User: The target is chloramphenicol phosphotransferase from Actinomycetes: MTPVRPAVDTDEPAGGSGGLIIFLNGTSSSGKSSIAAELLRILDEPSFHIPVDAFHAMRTGREIPADRLPAVLHDTWRGYHRAIAGMAAAGNQVVMDHVLSAEWRLRDCLDLFVPQDVVFVGVHCPRAELERRERERGDRPPGLAARQLAQVHAHGLYDIECDTSRADPRRCAARIKDFLADRPTPTAFQRLRTKQNPAI

The starting design is a 74-residue minibinder: MSDDNRIYPEDGGSTRDLSSISPDAKVYVLDKYPSPKNPEGPIYKVMVEWEEDGKRRKRIFWVTRKQLRALWRR

A model of the two together, with the target as the first chain:
Amino acid sequence: MTPVRPAVDTDEPAGGSGGLIIFLNGTSSSGKSSIAAELLRILDEPSFHIPVDAFHAMRTGREIPADRLPAVLHDTWRGYHRAIAGMAAAGNQVVMDHVLSAEWRLRDCLDLFVPQDVVFVGVHCPRAELERRERERGDRPPGLAARQLAQVHAHGLYDIECDTSRADPRRCAARIKDFLADRPTPTAFQRLRTKQNPAI
Amino acid sequence: MSDDNRIYPEDGGSTRDLSSISPDAKVYVLDKYPSPKNPEGPIYKVMVEWEEDGKRRKRIFWVTRKQLRALWRR
């Protein structure tokens, strides 16, 4: 069932549809926050950078027992997704900054967001570049970057993709801005939702 | 070979001695990843806020479960 938006009284700005979600998805250290900061500088519409890490950082800083921690994290992610959906439903343009390192996180977003209002952005840092950065340091836990790559982009379908090893964040943000001017349909979220709920 | 007292910045900067983080640090778990080759269990992504040389510091680290407990139980 599609929610019905209440009528807007005459003293409010005209607004009849939900706001756009520019959904940045990529591994840790892929450059998402730098792209988000640049987007906030160049986009014509006022925008909110809402990183998932900020939601985890709002939580109690005290120890959470190991047997409770998975549920606390899960509920924090669920809350984050719902907060993004609420911001967009209120008419805000959002730059969402997420790491889809488990399949259920994408499914939750597919269930919550208006698919026409999502610009799904893949932020890639190719495996060779991530491995080079690991070798240069020599002290990073082995295999983490490769594991993140296998999980985060496993769904394989975006509206636009940016490679931060080949383009700095300013170029990536400019490409996203240009893409907004003439977005093709069906959107990546429309196509992904169809895969999630196929007809029998 | 690995020093259990070393923690690794997520952004790839220089490792830090865990004991260099003040005992009143606030520690937030951001994510948890399986690590089958690590006998210490999964790797945690944590945001740590602490005071160093009169400045408020905020960094993201990769830590083991043992290191996470050490950060929390000061």

How does it sit on the target?

Model: Every structure and binding outcome here is computed, not measured. Along the binder's first strand, Val29 and Leu30 make backbone hydrogen bonds to target Arg59 and His56, while Asp31 pairs with target Arg105. From the binder's helix, Trp72 rests against the target loop spanning Arg62 to Ile64.

User: Substituting binder tyrosine 8 to asparagine would impair recognition of the target. True?

Model: Not true; predicted recognition stays steady. Tyr8 lies against target Asp139, Arg140 and Pro141, whereas Asn8 finds no lasting partner. The pose shifts and binder Val27 gains a backbone hydrogen bond with target Gly61, which may compensate. The starting sequence remains the working design.

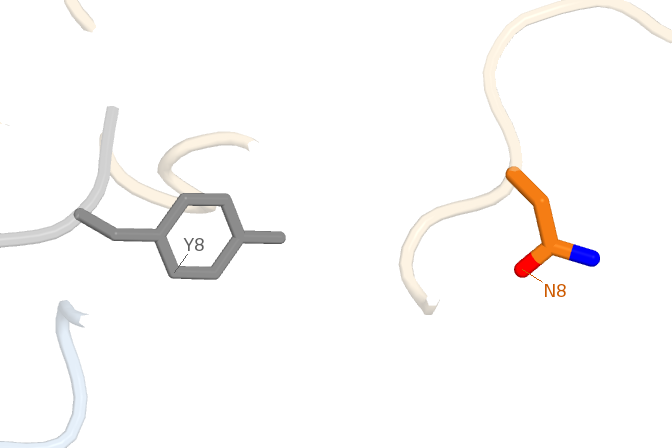
Tyrosine 8 to asparagine is overlaid on the new pose, old side chain gray and new orange, with no target residue (blue elsewhere) near enough to draw. These views use one predicted model apiece and draw its polar contacts as dashes; the discussion ignores those that don't recur across predictions.

User: True or false: glycine 12 to glutamate with methionine 47 to histidine makes a weaker binder.

Model: True, it is predicted to be weaker. Glu12 gains a hydrogen bond to target Ser29 and a salt bridge with Arg140, while His47, like the methionine, only grazes the target. However, the pose shifts and binder Trp72 loses its hydrogen bond to target Gly61. Neither substitution can be blamed alone, and neither is kept.

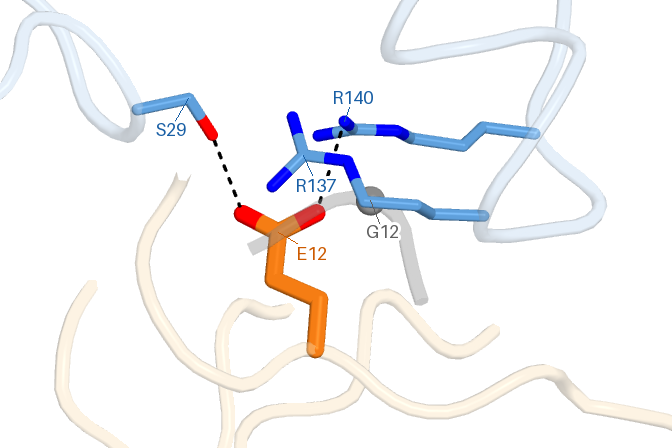
Glycine 12 to glutamate is overlaid on the new pose beside target Ser29, Arg137 and Arg140.

User: How would aspartate 31 to leucine change engagement with the target?

Model: It greatly weakens predicted engagement. Asp31 touches target Trp77, hydrogen-bonds to Ser101 and forms a salt bridge with Arg105. With leucine, the binder cannot be placed reliably. Leucine is similar in shape but nonpolar, so the loss of those polar bonds is the likely cause.

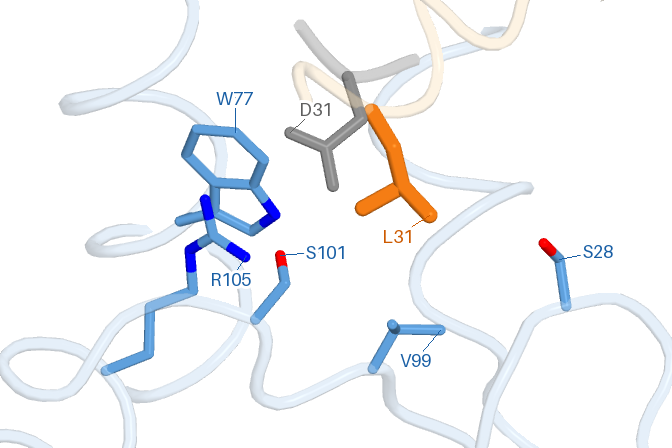
Aspartate 31 to leucine is shown with target Trp77, Ser101 and Arg105.

User: Does leucine 30 to isoleucine compromise binding relative to the working design?

Model: Yes, it compromises predicted binding. Ile30 keeps the backbone hydrogen bond and packing with target His56 but loses leucine's contact with target Asp53. Branching closer to the backbone may fit this spot less well.

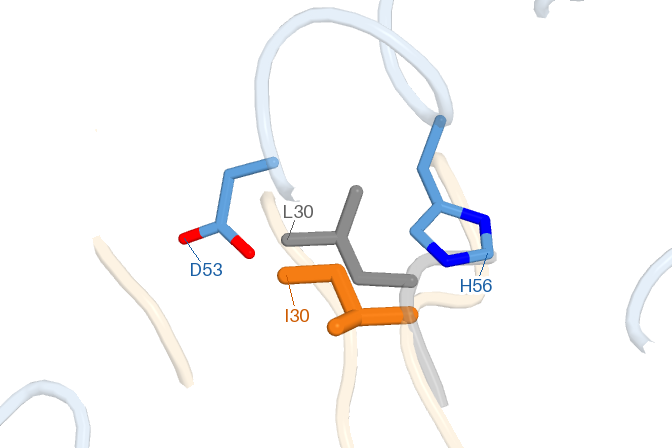
Leucine 30 to isoleucine appears beside target Asp53 and His56.

User: After tryptophan 62 to glutamine and tryptophan 72 to lysine, does binding go down?

Model: Yes, predicted binding drops steeply, and no dependable arrangement emerges. In the working design, Trp62 leans on target Leu144, and Trp72 covers target Arg62, Glu63 and Ile64. Flexible polar side chains probably cannot replace those broad rings, though this candidate does not separate the two losses.

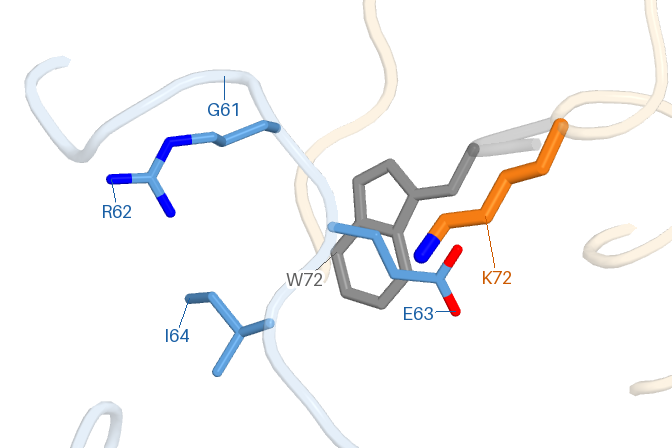
Tryptophan 72 to lysine is shown against target Gly61 through Ile64.

User: Aspartate 11 to glutamate with proline 36 to aspartate would impair recognition. Is that so?

Model: No, modelled recognition holds steady. Binder residue 11 trades a glancing contact with target Ser29 for one with Arg137, and residue 36 stops brushing target Arg147. Both positions seem peripheral, and neither substitution is carried forward.

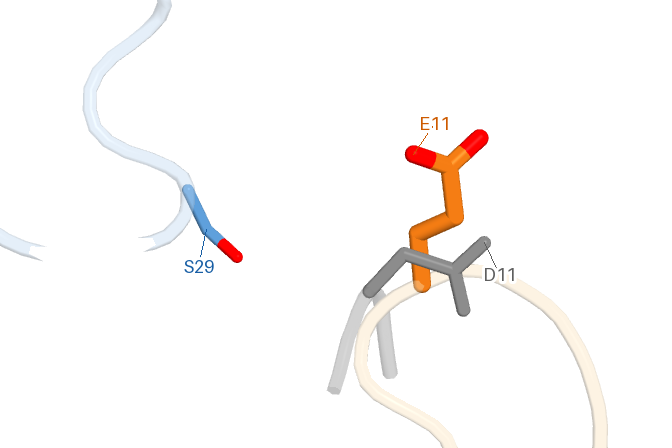
Aspartate 11 to glutamate appears near target Ser29.

User: True or false: tyrosine 28 to alanine with aspartate 31 to phenylalanine weakens the binder.

Model: True, it is predicted to be far weaker, with no trustworthy placement. The candidate removes a ring lying on target Ala57 and Gly61, along with the charge facing target Arg105. The result echoes leucine at binder position 31, although Ala28 may contribute.

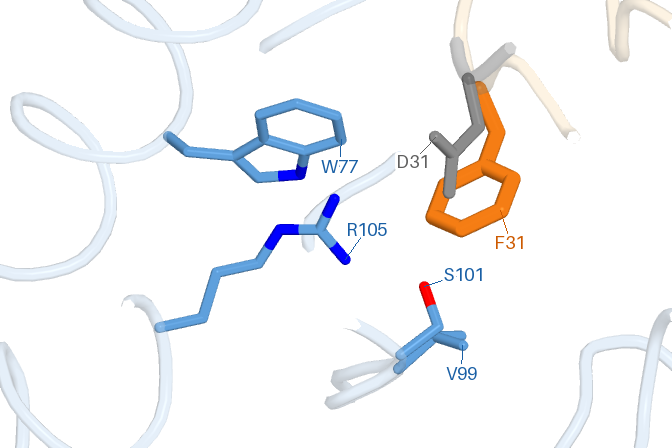
Aspartate 31 to phenylalanine is shown among target Trp77, Val99, Ser101 and Arg105.

User: How would glutamate 10 to asparagine with valine 29 to tyrosine change engagement?

Model: It sharply weakens computed engagement and leaves the pose uncertain. Beforehand, Glu10 touches target Ser28, and Val29 nestles against target Leu69 and Leu73. Tyrosine may be too bulky for that hydrophobic spot, but its effect is not isolated.

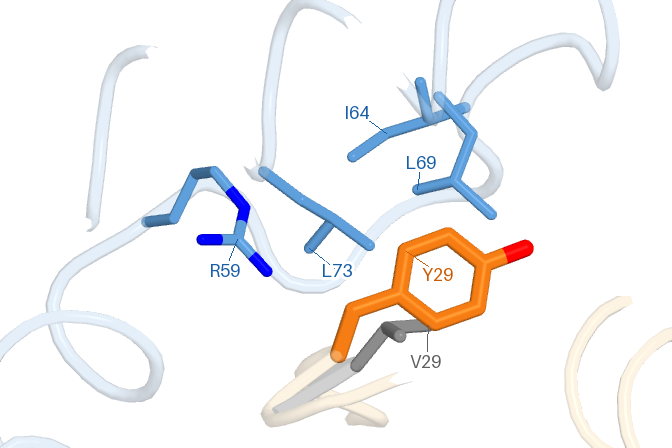
Valine 29 to tyrosine appears with target Arg59, Ile64, Leu69 and Leu73.

User: Does tyrosine 8 to valine compromise binding?

Model: No, it is predicted to match the working design, which stays in place. Val8 still touches target Asp139 and Arg140 but lacks tyrosine's hydrogen bond to the Asp139 backbone. Together with the asparagine result, this suggests the ring is dispensable.

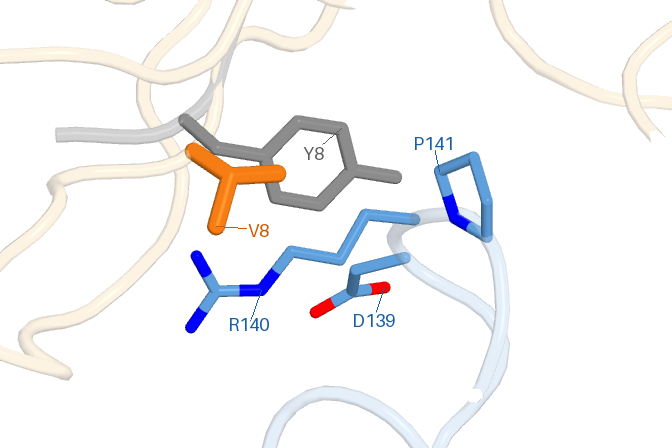
Tyrosine 8 to valine is shown beside target Asp139, Arg140 and Pro141.

User: Does binding fall after valine 29 to proline?

Model: No, predicted binding stays level. Pro29 loses target Leu73 but retains Leu69 and the backbone hydrogen bond to target Arg59. Another compact, nonpolar residue apparently serves here, though the working design keeps valine.

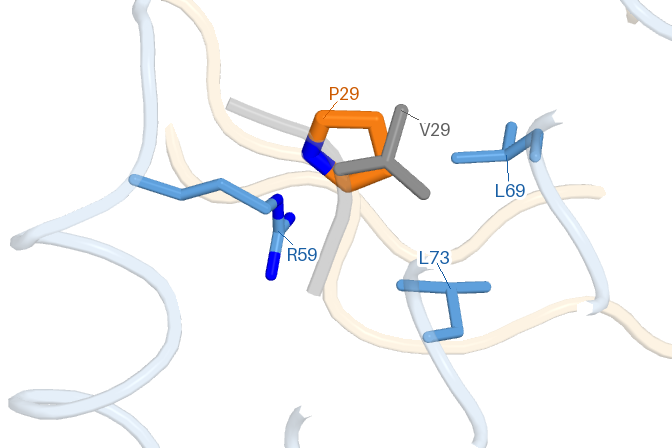
Valine 29 to proline appears with target Arg59, Leu69 and Leu73.

User: Combining valine 29 to proline with tyrosine 33 to phenylalanine would impair recognition. True?

Model: Not true; recognition is expected to stay much the same. Pro29 behaves as before. Phe33 still lies against target Ser101 but gives up tyrosine's packing and hydrogen bond with target Gln148, suggesting that the hydroxyl adds little. The pair is not adopted.

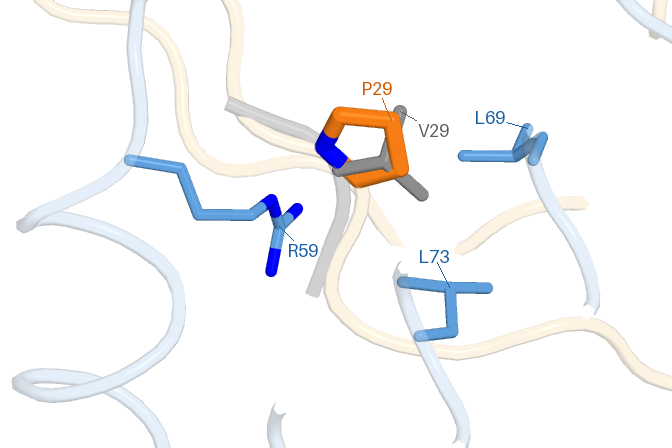
Valine 29 to proline is shown in this paired candidate near target Arg59, Leu69 and Leu73.

User: True or false: leucine 30 to alanine makes the binder weaker.

Model: True, predicted binding weakens. Ala30 preserves the contacts with target His56 but does not reach Asp53. Isoleucine loses the same contact, so leucine's reach probably matters beyond its backbone hydrogen bond.

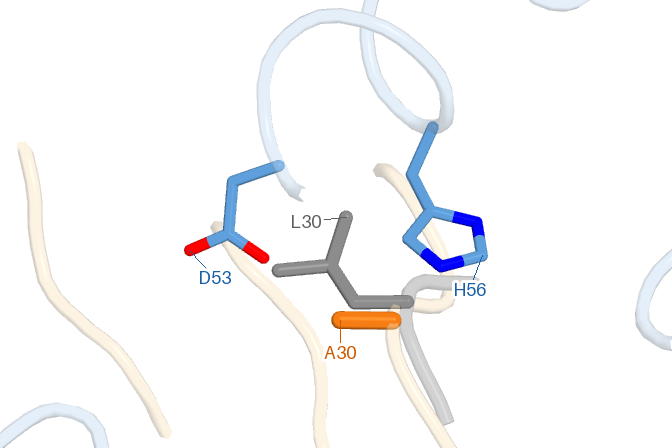
Leucine 30 to alanine appears beside target Asp53 and His56.

User: How would tyrosine 33 to methionine with glycine 41 to lysine change engagement?

Model: It strengthens predicted engagement, and both substitutions enter the working design. Where Tyr33 meets target Ser101 and Gln148, Met33 lies along the target helix at Leu144, Arg147 and Gln148. Its flexible, nonpolar chain may fit that surface better. Binder Glu10 also gains a salt bridge with target Arg140. Lys41, like the glycine, has no persistent target contact, but the credit belongs to the pair because neither is tested alone.

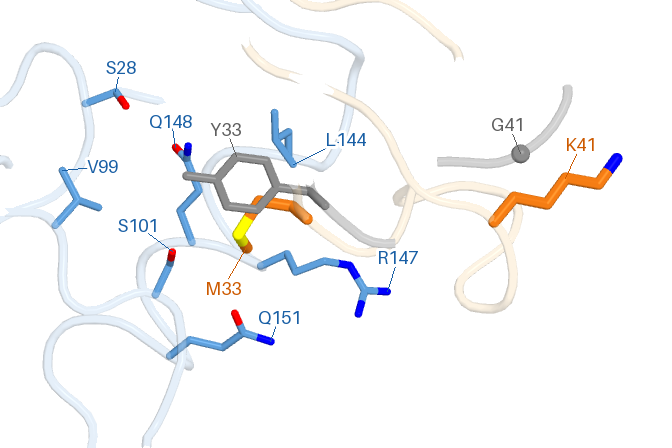
Tyrosine 33 to methionine and glycine 41 to lysine are shown with target residues including Ser101, Leu144, Arg147 and Gln148.

User: Does glutamate 10 to valine with tyrosine 28 to isoleucine compromise binding relative to this working design?

Model: Yes, modelled binding suffers. Val10 makes a backbone hydrogen bond to target Arg140 but cannot keep glutamate's salt bridge. Ile28 touches only target Ala57, whereas tyrosine also covers Arg59, Thr60 and Gly61. Either loss could matter.

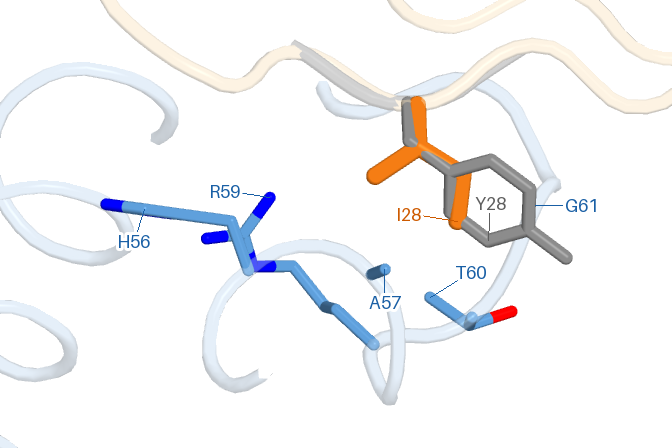
Tyrosine 28 to isoleucine appears with target His56, Ala57 and Arg59 through Gly61.

User: After lysine 32 to tyrosine, does binding go down?

Model: No, predicted binding goes up instead, and Tyr32 joins the working design. Lysine only skims target Pro70 and Leu73, while tyrosine settles against both, plausibly because its ring suits this nonpolar helical patch. The pose also shifts: binder Asp31 gains a hydrogen bond to target Gln148, and binder Tyr8 leaves target Pro141 and Pro142.

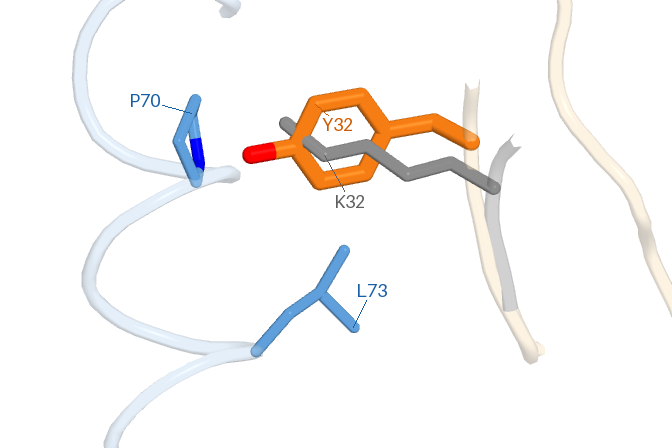
Lysine 32 to tyrosine is shown beside target Pro70 and Leu73.

User: Aspartate 31 to valine with arginine 65 to valine would impair recognition. True?

Model: True, predicted recognition is severely impaired, with no convincing bound arrangement. Valine can reproduce neither Asp31's polar bonds to target Ser101, Arg105 and Gln148 nor Arg65's salt bridge with target Glu63. Both losses may count, but every candidate so far that lacks Asp31 fares very poorly.

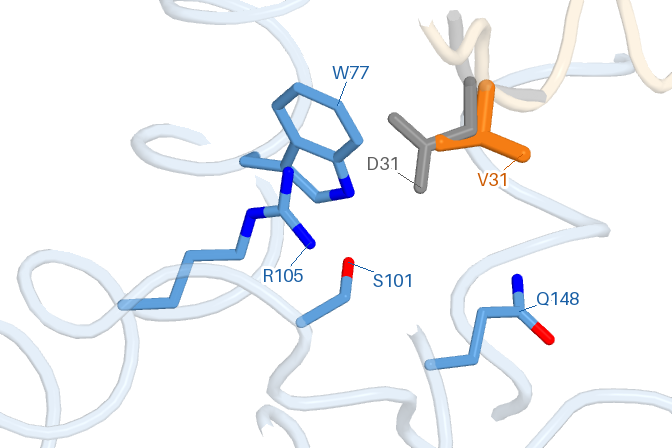
Aspartate 31 to valine appears among target Trp77, Ser101, Arg105 and Gln148.

User: True or false: tyrosine 28 to isoleucine alone makes a weaker binder.

Model: False; computed binding barely shifts, and tyrosine stays. In the current pose, either side chain rests on target His56 and Ala57. This hints that Val10 is behind the earlier pair's setback, but the working design and its pose now differ, so that remains uncertain.

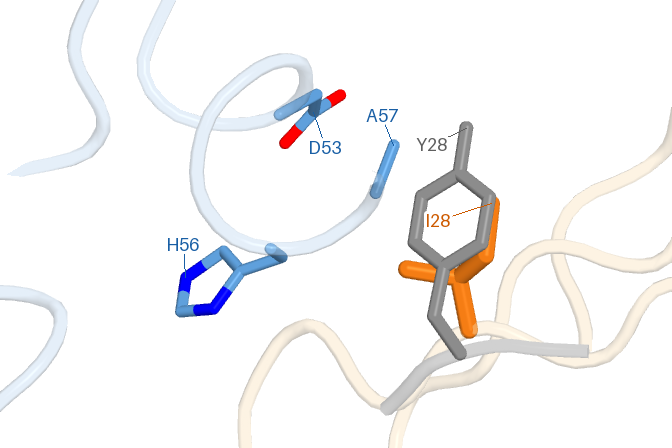
Tyrosine 28 to isoleucine is shown with target Asp53, His56 and Ala57.

User: How would lysine 26 to arginine change engagement?

Model: It leaves predicted engagement essentially unchanged, so lysine is retained. Arginine loses the packing against target Ala57, but both positively charged residues hydrogen-bond to its backbone, which may explain the tie.

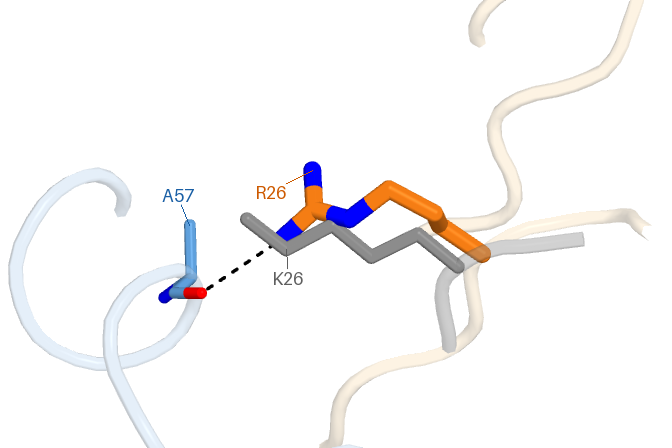
Lysine 26 to arginine appears beside target Ala57.

User: Which design is best overall?

Model: The predictions favor this sequence: MSDDNRIYPEDGGSTRDLSSISPDAKVYVLDYMPSPKNPEKPIYKVMVEWEEDGKRRKRIFWVTRKQLRALWRR

It carries lysine 32 to tyrosine, tyrosine 33 to methionine and glycine 41 to lysine. Its predicted binding is far better than the starting design's, and its interface is modelled with confidence.

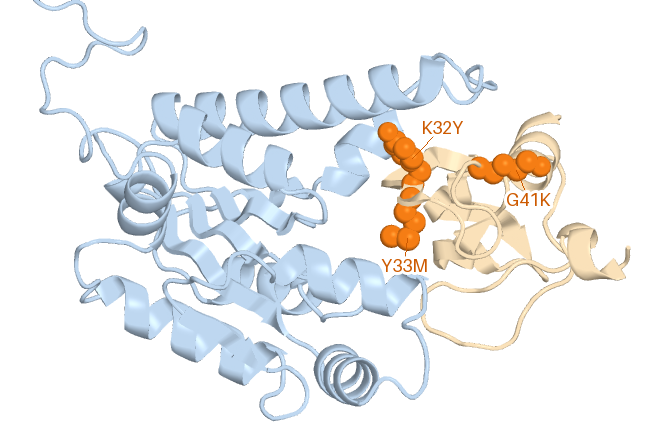
The whole final complex shows the target in pale blue and the binder in pale orange, with side chains changed from the start as orange spheres.

User: What does this target want from a binder?

Model: The predictions favor an interface built on the binder's first strand, with backbone hydrogen bonds to target His56 and Arg59. They favor a compact nonpolar residue at binder position 29, leucine at 30 reaching target Asp53, and aspartate at 31 facing target Ser101, Arg105 and Gln148. Tyrosine at 32 covers target Pro70 and Leu73, while methionine at 33, favored together with Lys41, meets target Leu144 and Gln148.

Beyond that strand, they support keeping binder Trp62 against target Leu144, and binder Arg65 and Trp72 by the target's Glu63 loop, although this evidence comes from paired substitutions. Binder positions 8, 11, 26 and 36 tolerate the changes tried, and 28 accepts isoleucine in the final pose. The predictions argue against a hydrophobic residue at 31, a shorter or differently branched one at 30, losing both interface tryptophans, and probably a bulky ring at 29.